A nanobody against a Streptomyces protease inhibitor: mutations at the interface, step by step

The target is a subtilase-type protease inhibitor from an unclassified Streptomyces; inhibitors of this kind block subtilisin-like serine proteases. The binder is a nanobody, a single antibody domain that reaches its target mainly through three loops, CDR1, CDR2 and CDR3. Both chains are numbered sequentially from their first residue, so the nanobody numbers do not follow an antibody scheme.

Target sequence: MVFTVAHGSGAPTDTVMRASTLSCSYTAEGTHPAPRAACDALNATDGELDRLLATPNASRACPKHFAPVTVTADGVLHGRRVAWKHTFSNACMMSATLNGNPVYAF

Starting nanobody: EVQLQASGGGLVQAGGSLRLSCAASRSIAGSFEMGWYRQAPGKQRELVASIFINGITYYPDSVKGRFAISRDNAENTVYLQMNSLKPEDTAVYYCNTIDRFFRMFWGQGTQVTVSS

Folding the sequences together gives this model.
Amino acid sequence: MVFTVAHGSGAPTDTVMRASTLSCSYTAEGTHPAPRAACDALNATDGELDRLLATPNASRACPKHFAPVTVTADGVLHGRRVAWKHTFSNACMMSATLNGNPVYAF
Amino acid sequence: EVQLQASGGGLVQAGGSLRLSCAASRSIAGSFEMGWYRQAPGKQRELVASIFINGITYYPDSVKGRFAISRDNAENTVYLQMNSLKPEDTAVYYCNTIDRFFRMFWGQGTQVTVSS
């Protein structure tokens, strides 16, 4: 699995700000700084990566400016191909949604 | 957690300039984004400048070309240079950071008043 955080709306020319590799087989491995915690959170999605977005801090108010940030996940998870992305309207919305999620904490 | 202290506000004539500073209590070198926001009475807080960890900056059209954000990682400080100030720029200005864990921290505000 490869995870990226990029400035922009997911265009191929968008600048990737950071990237991490993660393997969640018998052991948690990769360039991710906390691979065990990331694998546990990823496995808890049961293959539905939209579930990474399911615990937003609903009480946080964010300004409505548009400065998009896109997160991606690509590779193989539990024998299935994954090509997933999500675009936040700005970094405040990303912060509110991902708030401590270990998968993108690299 | 990180503490942010904004300073440099004051009263300035229209067309003047002001430089705001935001001092951080910890290293900002790993911060995902640093930002400046403003809030006028009765209005919602709005972004006026941001700088990402890779140096990319963002400005809304209302301030583009007049405001410039910069960061000094050695001094743990973020700056906002405000030029060609207008009475509409009158607000309390706040700095914030989003850390590598996507936690958001806010500083206390500094008042900027632009008189005509």
């Amino acid at each position: 699995m490869v995870f990226t955080v990029a400035h922009g709306s997911g265009a191929p020319t968008d600048t990737v700000m950071r990237a991490s590799t993660l393997s969640c087989s018998y052991t948690a491995e990769g360039t991710h700084p906390a691979p065990r915690a990331a694998c546990d959170a990823l496995n808890a999605t049961d293959g539905e990566l939209d579930r990474l977005l399911a615990t937003p801090n609903a009480s946080r108010a964010c300004p409505k400016h548009f400065a998009p940030v896109t997160v991606t996940a690509d590779g193989v998870l539990h024998g299935r191909r994954v090509a997933w992305k999500h675009t936040f309207s700005n970094a405040c919305m990303m912060s509110a949604t991902l708030n401590g999620n270990p998968v993108y904490a690299f | 957690e990180v503490q942010l202290q904004a300073s440099g506000g004051g009263l300035v004539q229209a067309g003047g300039s002001l430089r705001l500073s935001c001092a951080a209590s910890r290293s900002i070198a790993g911060s995902f984004e640093m930002g400046w926001y403003r809030q006028a009475p009765g209005k919602q807080r709005e972004l006026v400048a941001s700088i990402f960890i890779n140096g990319i900056t963002y400005y809304p059209d209302s301030v583009k070309g007049r405001f410039a954000i910069s960061r000094d990682n050695a001094e743990n400080t973020v700056y906002l240079q405000m030029n060609s100030l207008k009475p509409e720029d009158t607000a309390v200005y706040y700095c914030n950071t989003i850390d590598r864990f996507f936690r958001m921290f806010w500083g206390q505000g500094t008042q900027v008043t632009v008189s005509s």

Every structure and every outcome described here is a model's prediction; none has been measured in an experiment.

In the starting pose, CDR1 and CDR2 cover a largely greasy patch on the target's strands. Binder Phe32 in CDR1 sits against target Val5, Met17 and Met94, and binder Phe52 in CDR2 against target His7, Met17 and Val69. Nearby, binder Asn54 touches target Met17, and binder Ile56 lies on target His7 and Thr15. CDR3 runs along the target's helix and the loop after it: binder Ile98 meets target Ala91 and Ser95, Phe101 meets Ala105, Phe102 nestles among Met94, Leu98 and Tyr104, and Met104 reaches Cys92. The binder's framework helps at the edge, where Tyr37 meets target Pro63 and Leu47 meets target His65, while Tyr58 of CDR2 contacts target Phe66 and Ala67. Each step below is compared with the running best, which at first is this starting design.

1. The first step makes two mutations together, I53V in CDR2 and F101K in CDR3. The pair is predicted to improve binding, and both changes are carried forward. Binder Ile53 had no steady partner, and Val53 only grazes target Met17. Binder Phe101 lay against target Ala105; Lys101 makes light contact there and with target Asn99 and Gly100. Lysine may suit this exposed loop better than a large greasy ring, but the contacts do not settle the matter, and the two mutations cannot be separated.

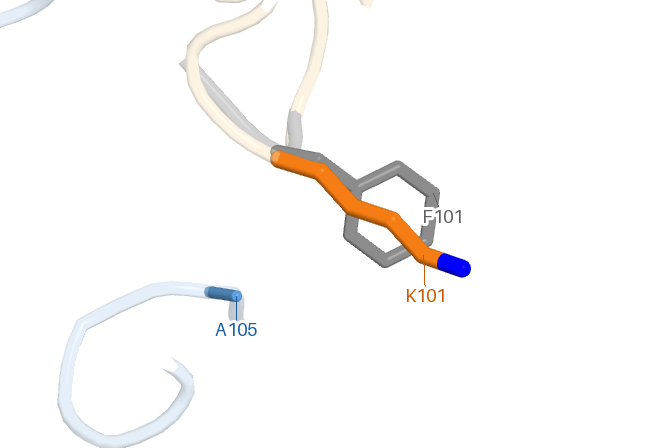
Close-up of F101K, with the old side chain in gray, the new one in orange and target Ala105 in blue. The close-ups each come from a single predicted structure, whose polar contacts are dashed; the text goes by what most predictions agree on, which may be fewer bonds.

2. F102Y adds a hydroxyl group to the aromatic ring at the centre of CDR3. The modelled interface improves, so Tyr102 joins the running best. The ring keeps its place against target Met94, Leu98 and Tyr104, and the residue's backbone still hydrogen-bonds to target Ser95. The new side chain adds hydrogen bonds to target Arg18 and to the backbone of target Tyr104. The likely gain is polar bonding without loss of the greasy contact.

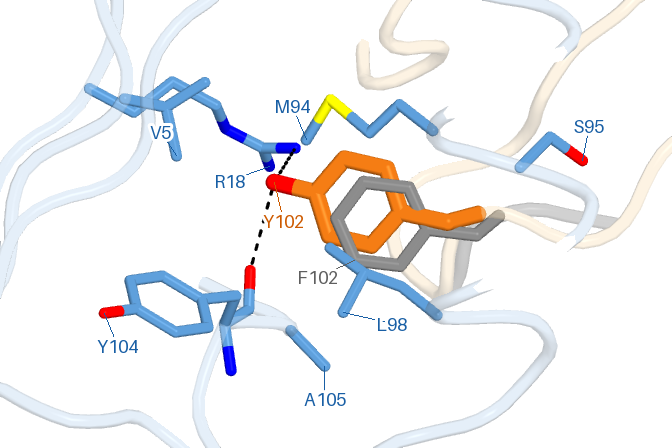
Close-up of F102Y, with target residues Val5, Arg18, Met94, Ser95, Leu98, Tyr104 and Ala105.

3. E33N exchanges a charged CDR1 side chain for a shorter, neutral one. It is predicted to be strongly harmful and is dropped. Binder Glu33 makes only slight contact with target Ala91, yet with Asn33 the model no longer settles on a trustworthy placement of the nanobody. So small a contact does not explain so large a loss; the missing negative charge may matter, though the pose does not show how.

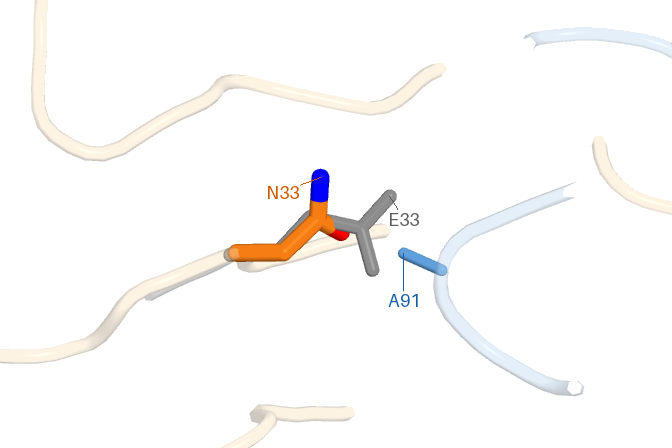
Close-up of E33N, laid onto the earlier design's pose, with target Ala91.

4. R100I puts a greasy side chain in place of a charged one in CDR3. The mutant underperforms the running best in silico, and Arg100 stays. That arginine sits uncomfortably near target Arg18, a like charge, but it also hydrogen-bonds to the backbone of target Ala105 and lies against target Phe106. Ile100 keeps contact with Phe106 and touches Arg18, but cannot make the side-chain hydrogen bond. Losing that bond probably outweighs any relief from the charge clash.

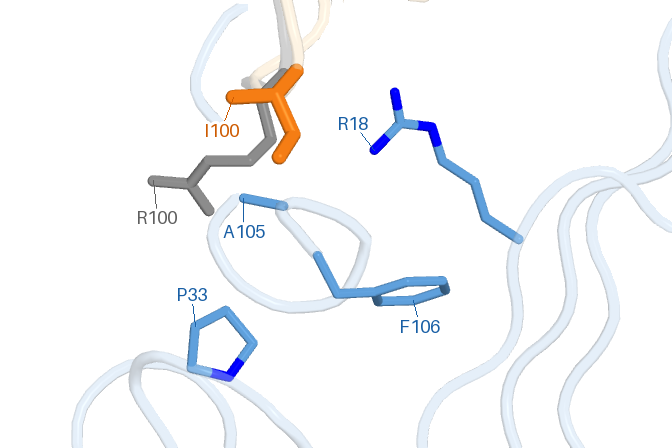
Close-up of R100I, with target residues Arg18, Pro33, Ala105 and Phe106.

5. Y102I returns to the centre of CDR3 and removes the aromatic ring along with its hydroxyl. The change is predicted to impair binding, and Tyr102 is kept. Ile102 still packs against target Met94, Ser95 and Leu98, and its backbone still bonds to Ser95. Gone are the contact with target Tyr104 and the side-chain hydrogen bonds to Arg18 and the Tyr104 backbone. Greasiness alone seems insufficient here.

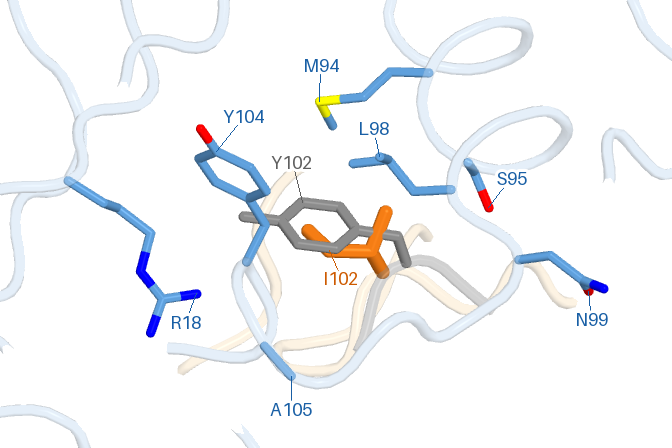
Close-up of Y102I, with target residues Arg18, Met94, Ser95, Leu98, Asn99, Tyr104 and Ala105.

6. F52L in CDR2 and I98F in CDR3 are tried together. The modelled interface deteriorates badly, and neither is retained. In the running best, binder Phe52 covers target His7, Met17 and Ala91, while binder Ile98 fits against target Ala91 and Ser95. With both changed, no dependable pose emerges. One side chain shrinks and loses its ring while the other grows, so either could upset the fit around Ala91; this step cannot say which does.

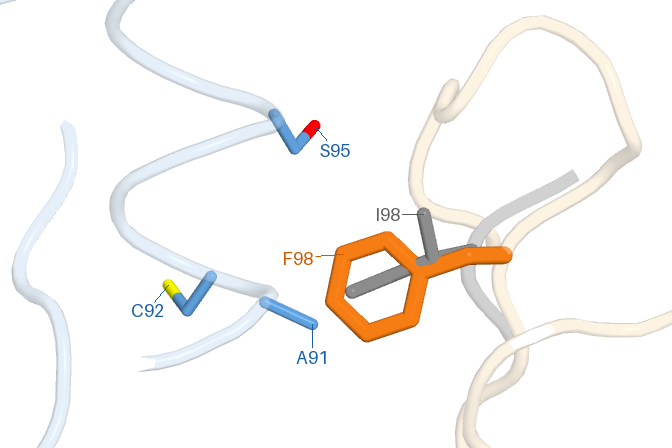
Close-up of I98F, with target residues Ala91, Cys92 and Ser95.

7. R100S tests a small polar residue where Arg100 sits. It is predicted to be damaging, and the arginine remains. Ser100 bonds to target Arg18 through its backbone, but the side-chain bond to the Ala105 backbone and the contact with target Phe106 both disappear. Serine, though polar, is probably too short to replace what the arginine does.

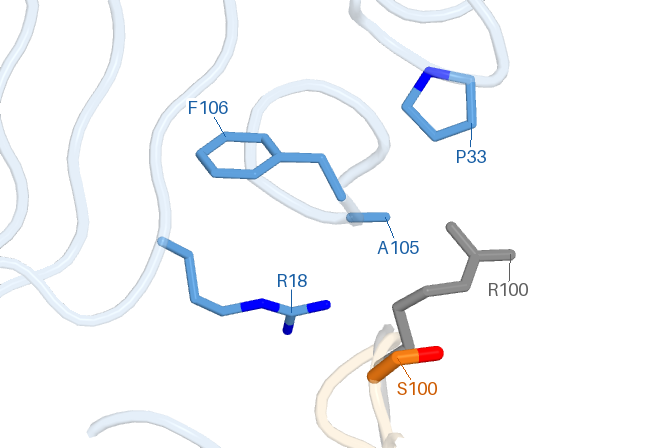
Close-up of R100S, with target residues Arg18, Pro33, Ala105 and Phe106.

8. F32Y adds a hydroxyl to the CDR1 ring. In silico it falls behind the running best, so Phe32 stays. Tyr32 touches the same target residues as before, Val5, Met17 and Met94. Elsewhere, binder Asn54 loses its hydrogen bond to target His7, and binder Tyr102 loses its bond to target Arg18. A plausible reading is that the added polar group is unwelcome among these greasy neighbours.

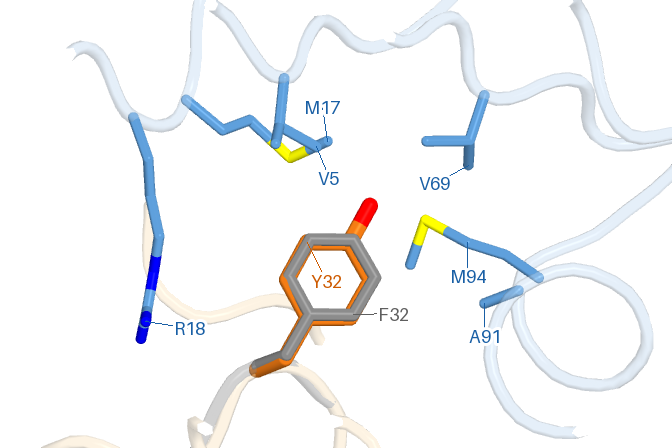
Close-up of F32Y, with target residues Val5, Met17, Arg18, Val69, Ala91 and Met94.

9. N54F places a large aromatic ring in CDR2 where a small polar side chain had been. The prediction is of severe harm, and Asn54 is retained. In the running best it hydrogen-bonds to target His7 and rests on target Met17. Phe54 cannot offer that side-chain bond, and the model loses confidence in the whole arrangement. Bulk and lost polarity are both possible reasons.

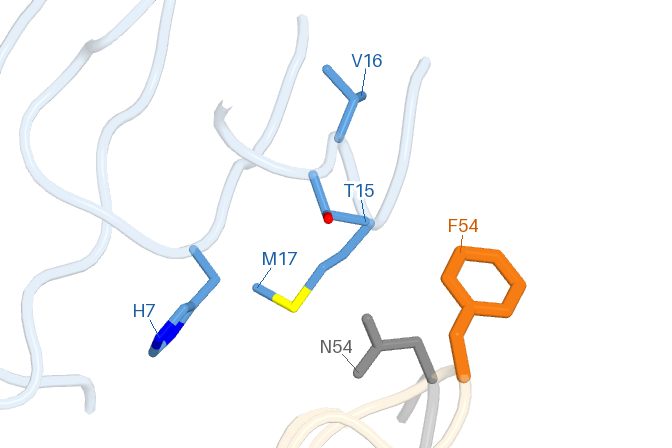
Close-up of N54F, with target residues His7, Thr15, Val16 and Met17.

10. F32H in CDR1 comes with Y58R in CDR2. Together they are predicted to be highly damaging, and both are discarded. Binder Phe32 had covered target Val5, Met17 and Met94, and binder Tyr58 had lain on target His65 and Ala67. The double mutant has no reliable pose. Histidine is more polar than phenylalanine and so a doubtful match for that greasy pocket, but the arginine may be equally to blame.

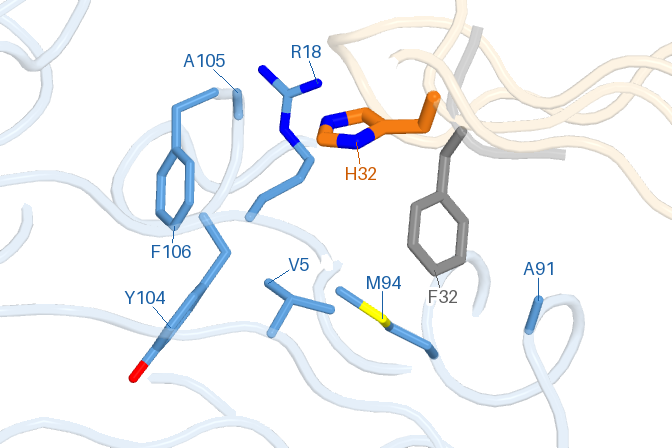
Close-up of F32H, with target residues Val5, Arg18, Ala91, Met94, Tyr104, Ala105 and Phe106.

11. N54P in CDR2 is paired with R103S in CDR3. The combination is predicted to impair binding, and the running best is unchanged. Pro54 gives up the hydrogen bond to target His7 and the contact with Met17. Binder Arg103 had only brushed target Ser95, Asn99 and Gly100, and Ser103 has no steady contact. Some contacts appear elsewhere, including one between binder Glu33 and target Ala91, but they do not compensate. Proline's lack of a polar side chain is a likely contributor, not a proven one.

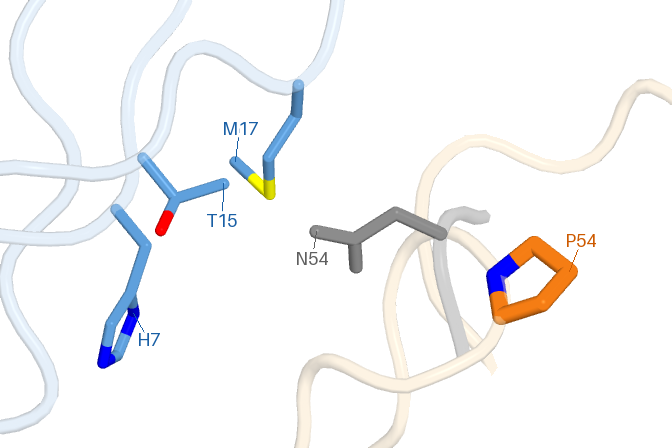
Close-up of N54P, with target residues His7, Thr15 and Met17.

12. E33P in CDR1 and Y58G in CDR2 are made together. The pair is predicted to be profoundly harmful, and neither is carried forward. Pro33 removes the charge beside target Ala91, and Gly58 removes the ring lying on target His65 and Ala67. Confidence in the pose collapses. Both changes strip away side-chain character, and their effects cannot be told apart here.

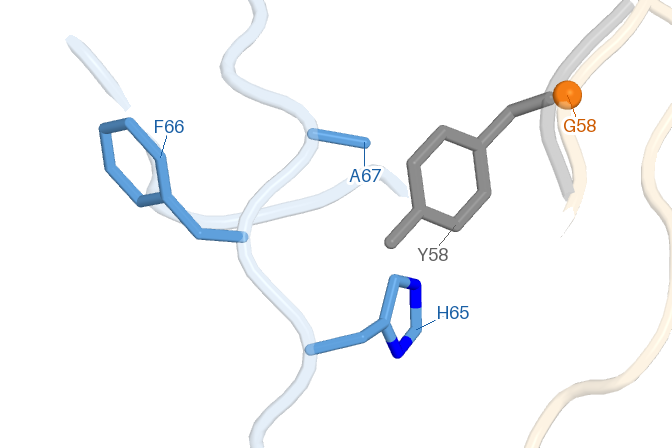
Close-up of Y58G, laid onto the earlier design's pose, with target residues His65, Phe66 and Ala67.

13. E33G tests the CDR1 position alone, removing its side chain altogether. The modelled interface again deteriorates sharply, so Glu33 stays. As with Asn33, the pose becomes unreliable, although the glutamate had only a light contact with target Ala91. Loss of the negative charge is common to every replacement tried at this position, but the visible contacts still do not account for the size of the effect.

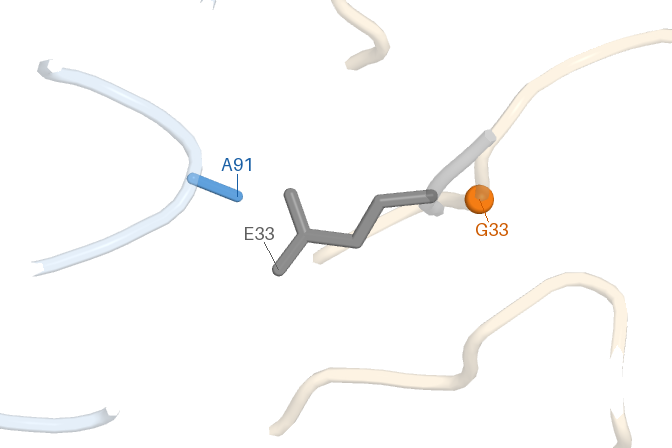
Close-up of E33G, laid onto the earlier design's pose, with target Ala91.

14. Y102S keeps a hydroxyl at the centre of CDR3 but discards the ring. It greatly underperforms in silico, and Tyr102 holds its place. The tyrosine fills the space beside target Met94, Leu98 and Tyr104; serine is too small to do so, and no credible pose results. A hydroxyl without the ring appears to be a poor substitute.

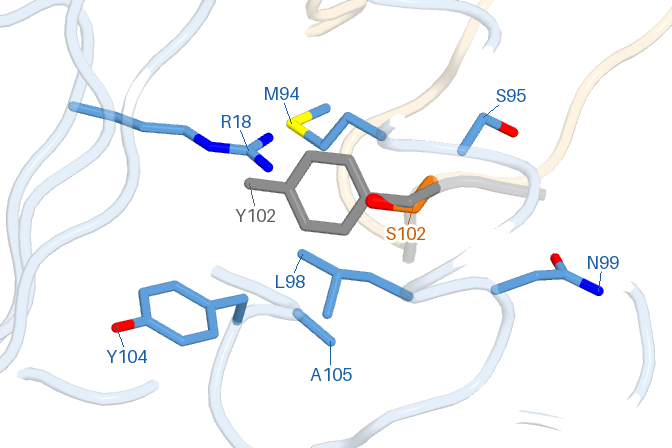
Close-up of Y102S, with target residues Arg18, Met94, Ser95, Leu98, Asn99, Tyr104 and Ala105.

15. F52S swaps a CDR2 ring for a small polar group. It is predicted to be harmful, and Phe52 is kept. Ser52 gains a hydrogen bond to target His7, but the broad contact with target Met17 and Ala91 is gone, as is binder Asn54's own bond to His7. One new polar contact probably cannot repay the lost greasy surface.

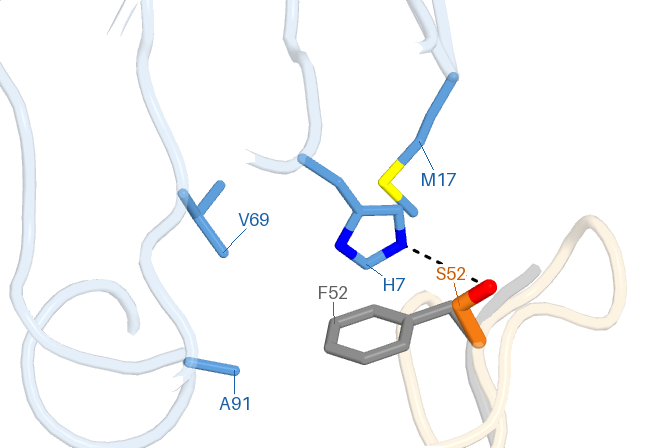
Close-up of F52S, with target residues His7, Met17, Val69 and Ala91.

16. N54D changes a neutral CDR2 side chain into a negatively charged one of nearly the same size. It is predicted to be advantageous, and Asp54 enters the running best. The hydrogen bond to target His7 and the contact with Met17 both persist, the side chain now also packs against His7, and binder Glu33 settles more firmly on target Ala91. An acid may suit histidine, which can carry a positive charge.

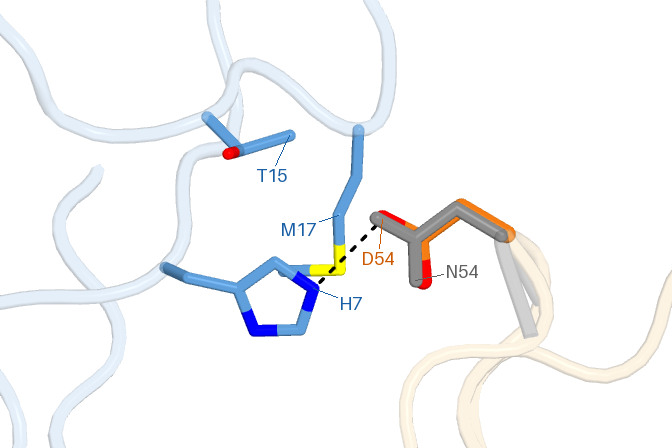
Close-up of N54D, with target residues His7, Thr15 and Met17.

The overall best is therefore the design from step 16. It carries I53V, N54D, F101K and F102Y, is predicted to be far better than the starting nanobody, and has a confidently modelled interface.

Final nanobody: EVQLQASGGGLVQAGGSLRLSCAASRSIAGSFEMGWYRQAPGKQRELVASIFVDGITYYPDSVKGRFAISRDNAENTVYLQMNSLKPEDTAVYYCNTIDRKYRMFWGQGTQVTVSS

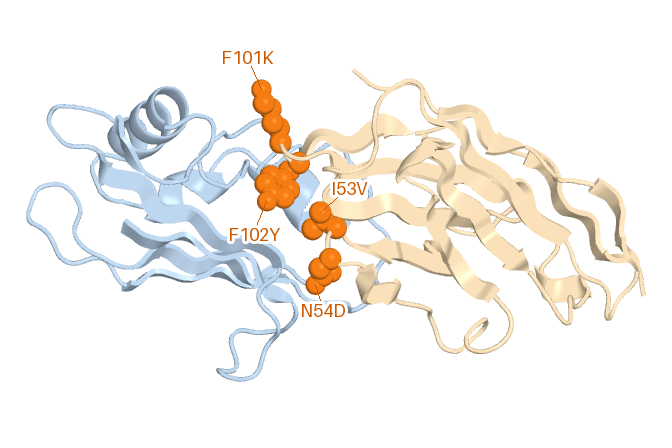
The whole final complex, with the target in pale blue, the binder in pale orange, and the side chains that differ from the start as orange spheres.

What this target wants, as far as the predictions go, is a greasy, aromatic core with polar groups placed precisely around it. On the strands, they favor phenylalanine at binder position 32, against target Val5, Met17 and Met94; even an added hydroxyl is predicted to hurt. They also favor phenylalanine at position 52, over target His7, Met17, Val69 and Ala91. Serine fails there alone, while leucine was tested only alongside another change.

Beside that core, position 54 wants a compact side chain that can hydrogen-bond to target His7, with aspartate preferred to asparagine. A bulky ring should be avoided, and proline looks unpromising, though it was tried only in a pair. Glutamate at position 33 should be left alone: its neutral replacements were all predicted to do great harm, for reasons the contacts leave open.

In CDR3, position 102 needs both a ring and a hydroxyl to serve target Met94, Leu98 and Tyr104. Its bond to target Arg18 is absent from the final pose, so that bond should not be counted on. Position 100 favors arginine, long enough to reach the Ala105 backbone and Phe106 despite nearby Arg18. Lysine at 101 and valine at 53 arrived together, so their separate worth is unknown. Ile98 and Tyr58 make sensible contacts, with target Ala91 and Ser95 and with target His65 and Ala67, but were changed only in pairs; keeping them is the cautious choice.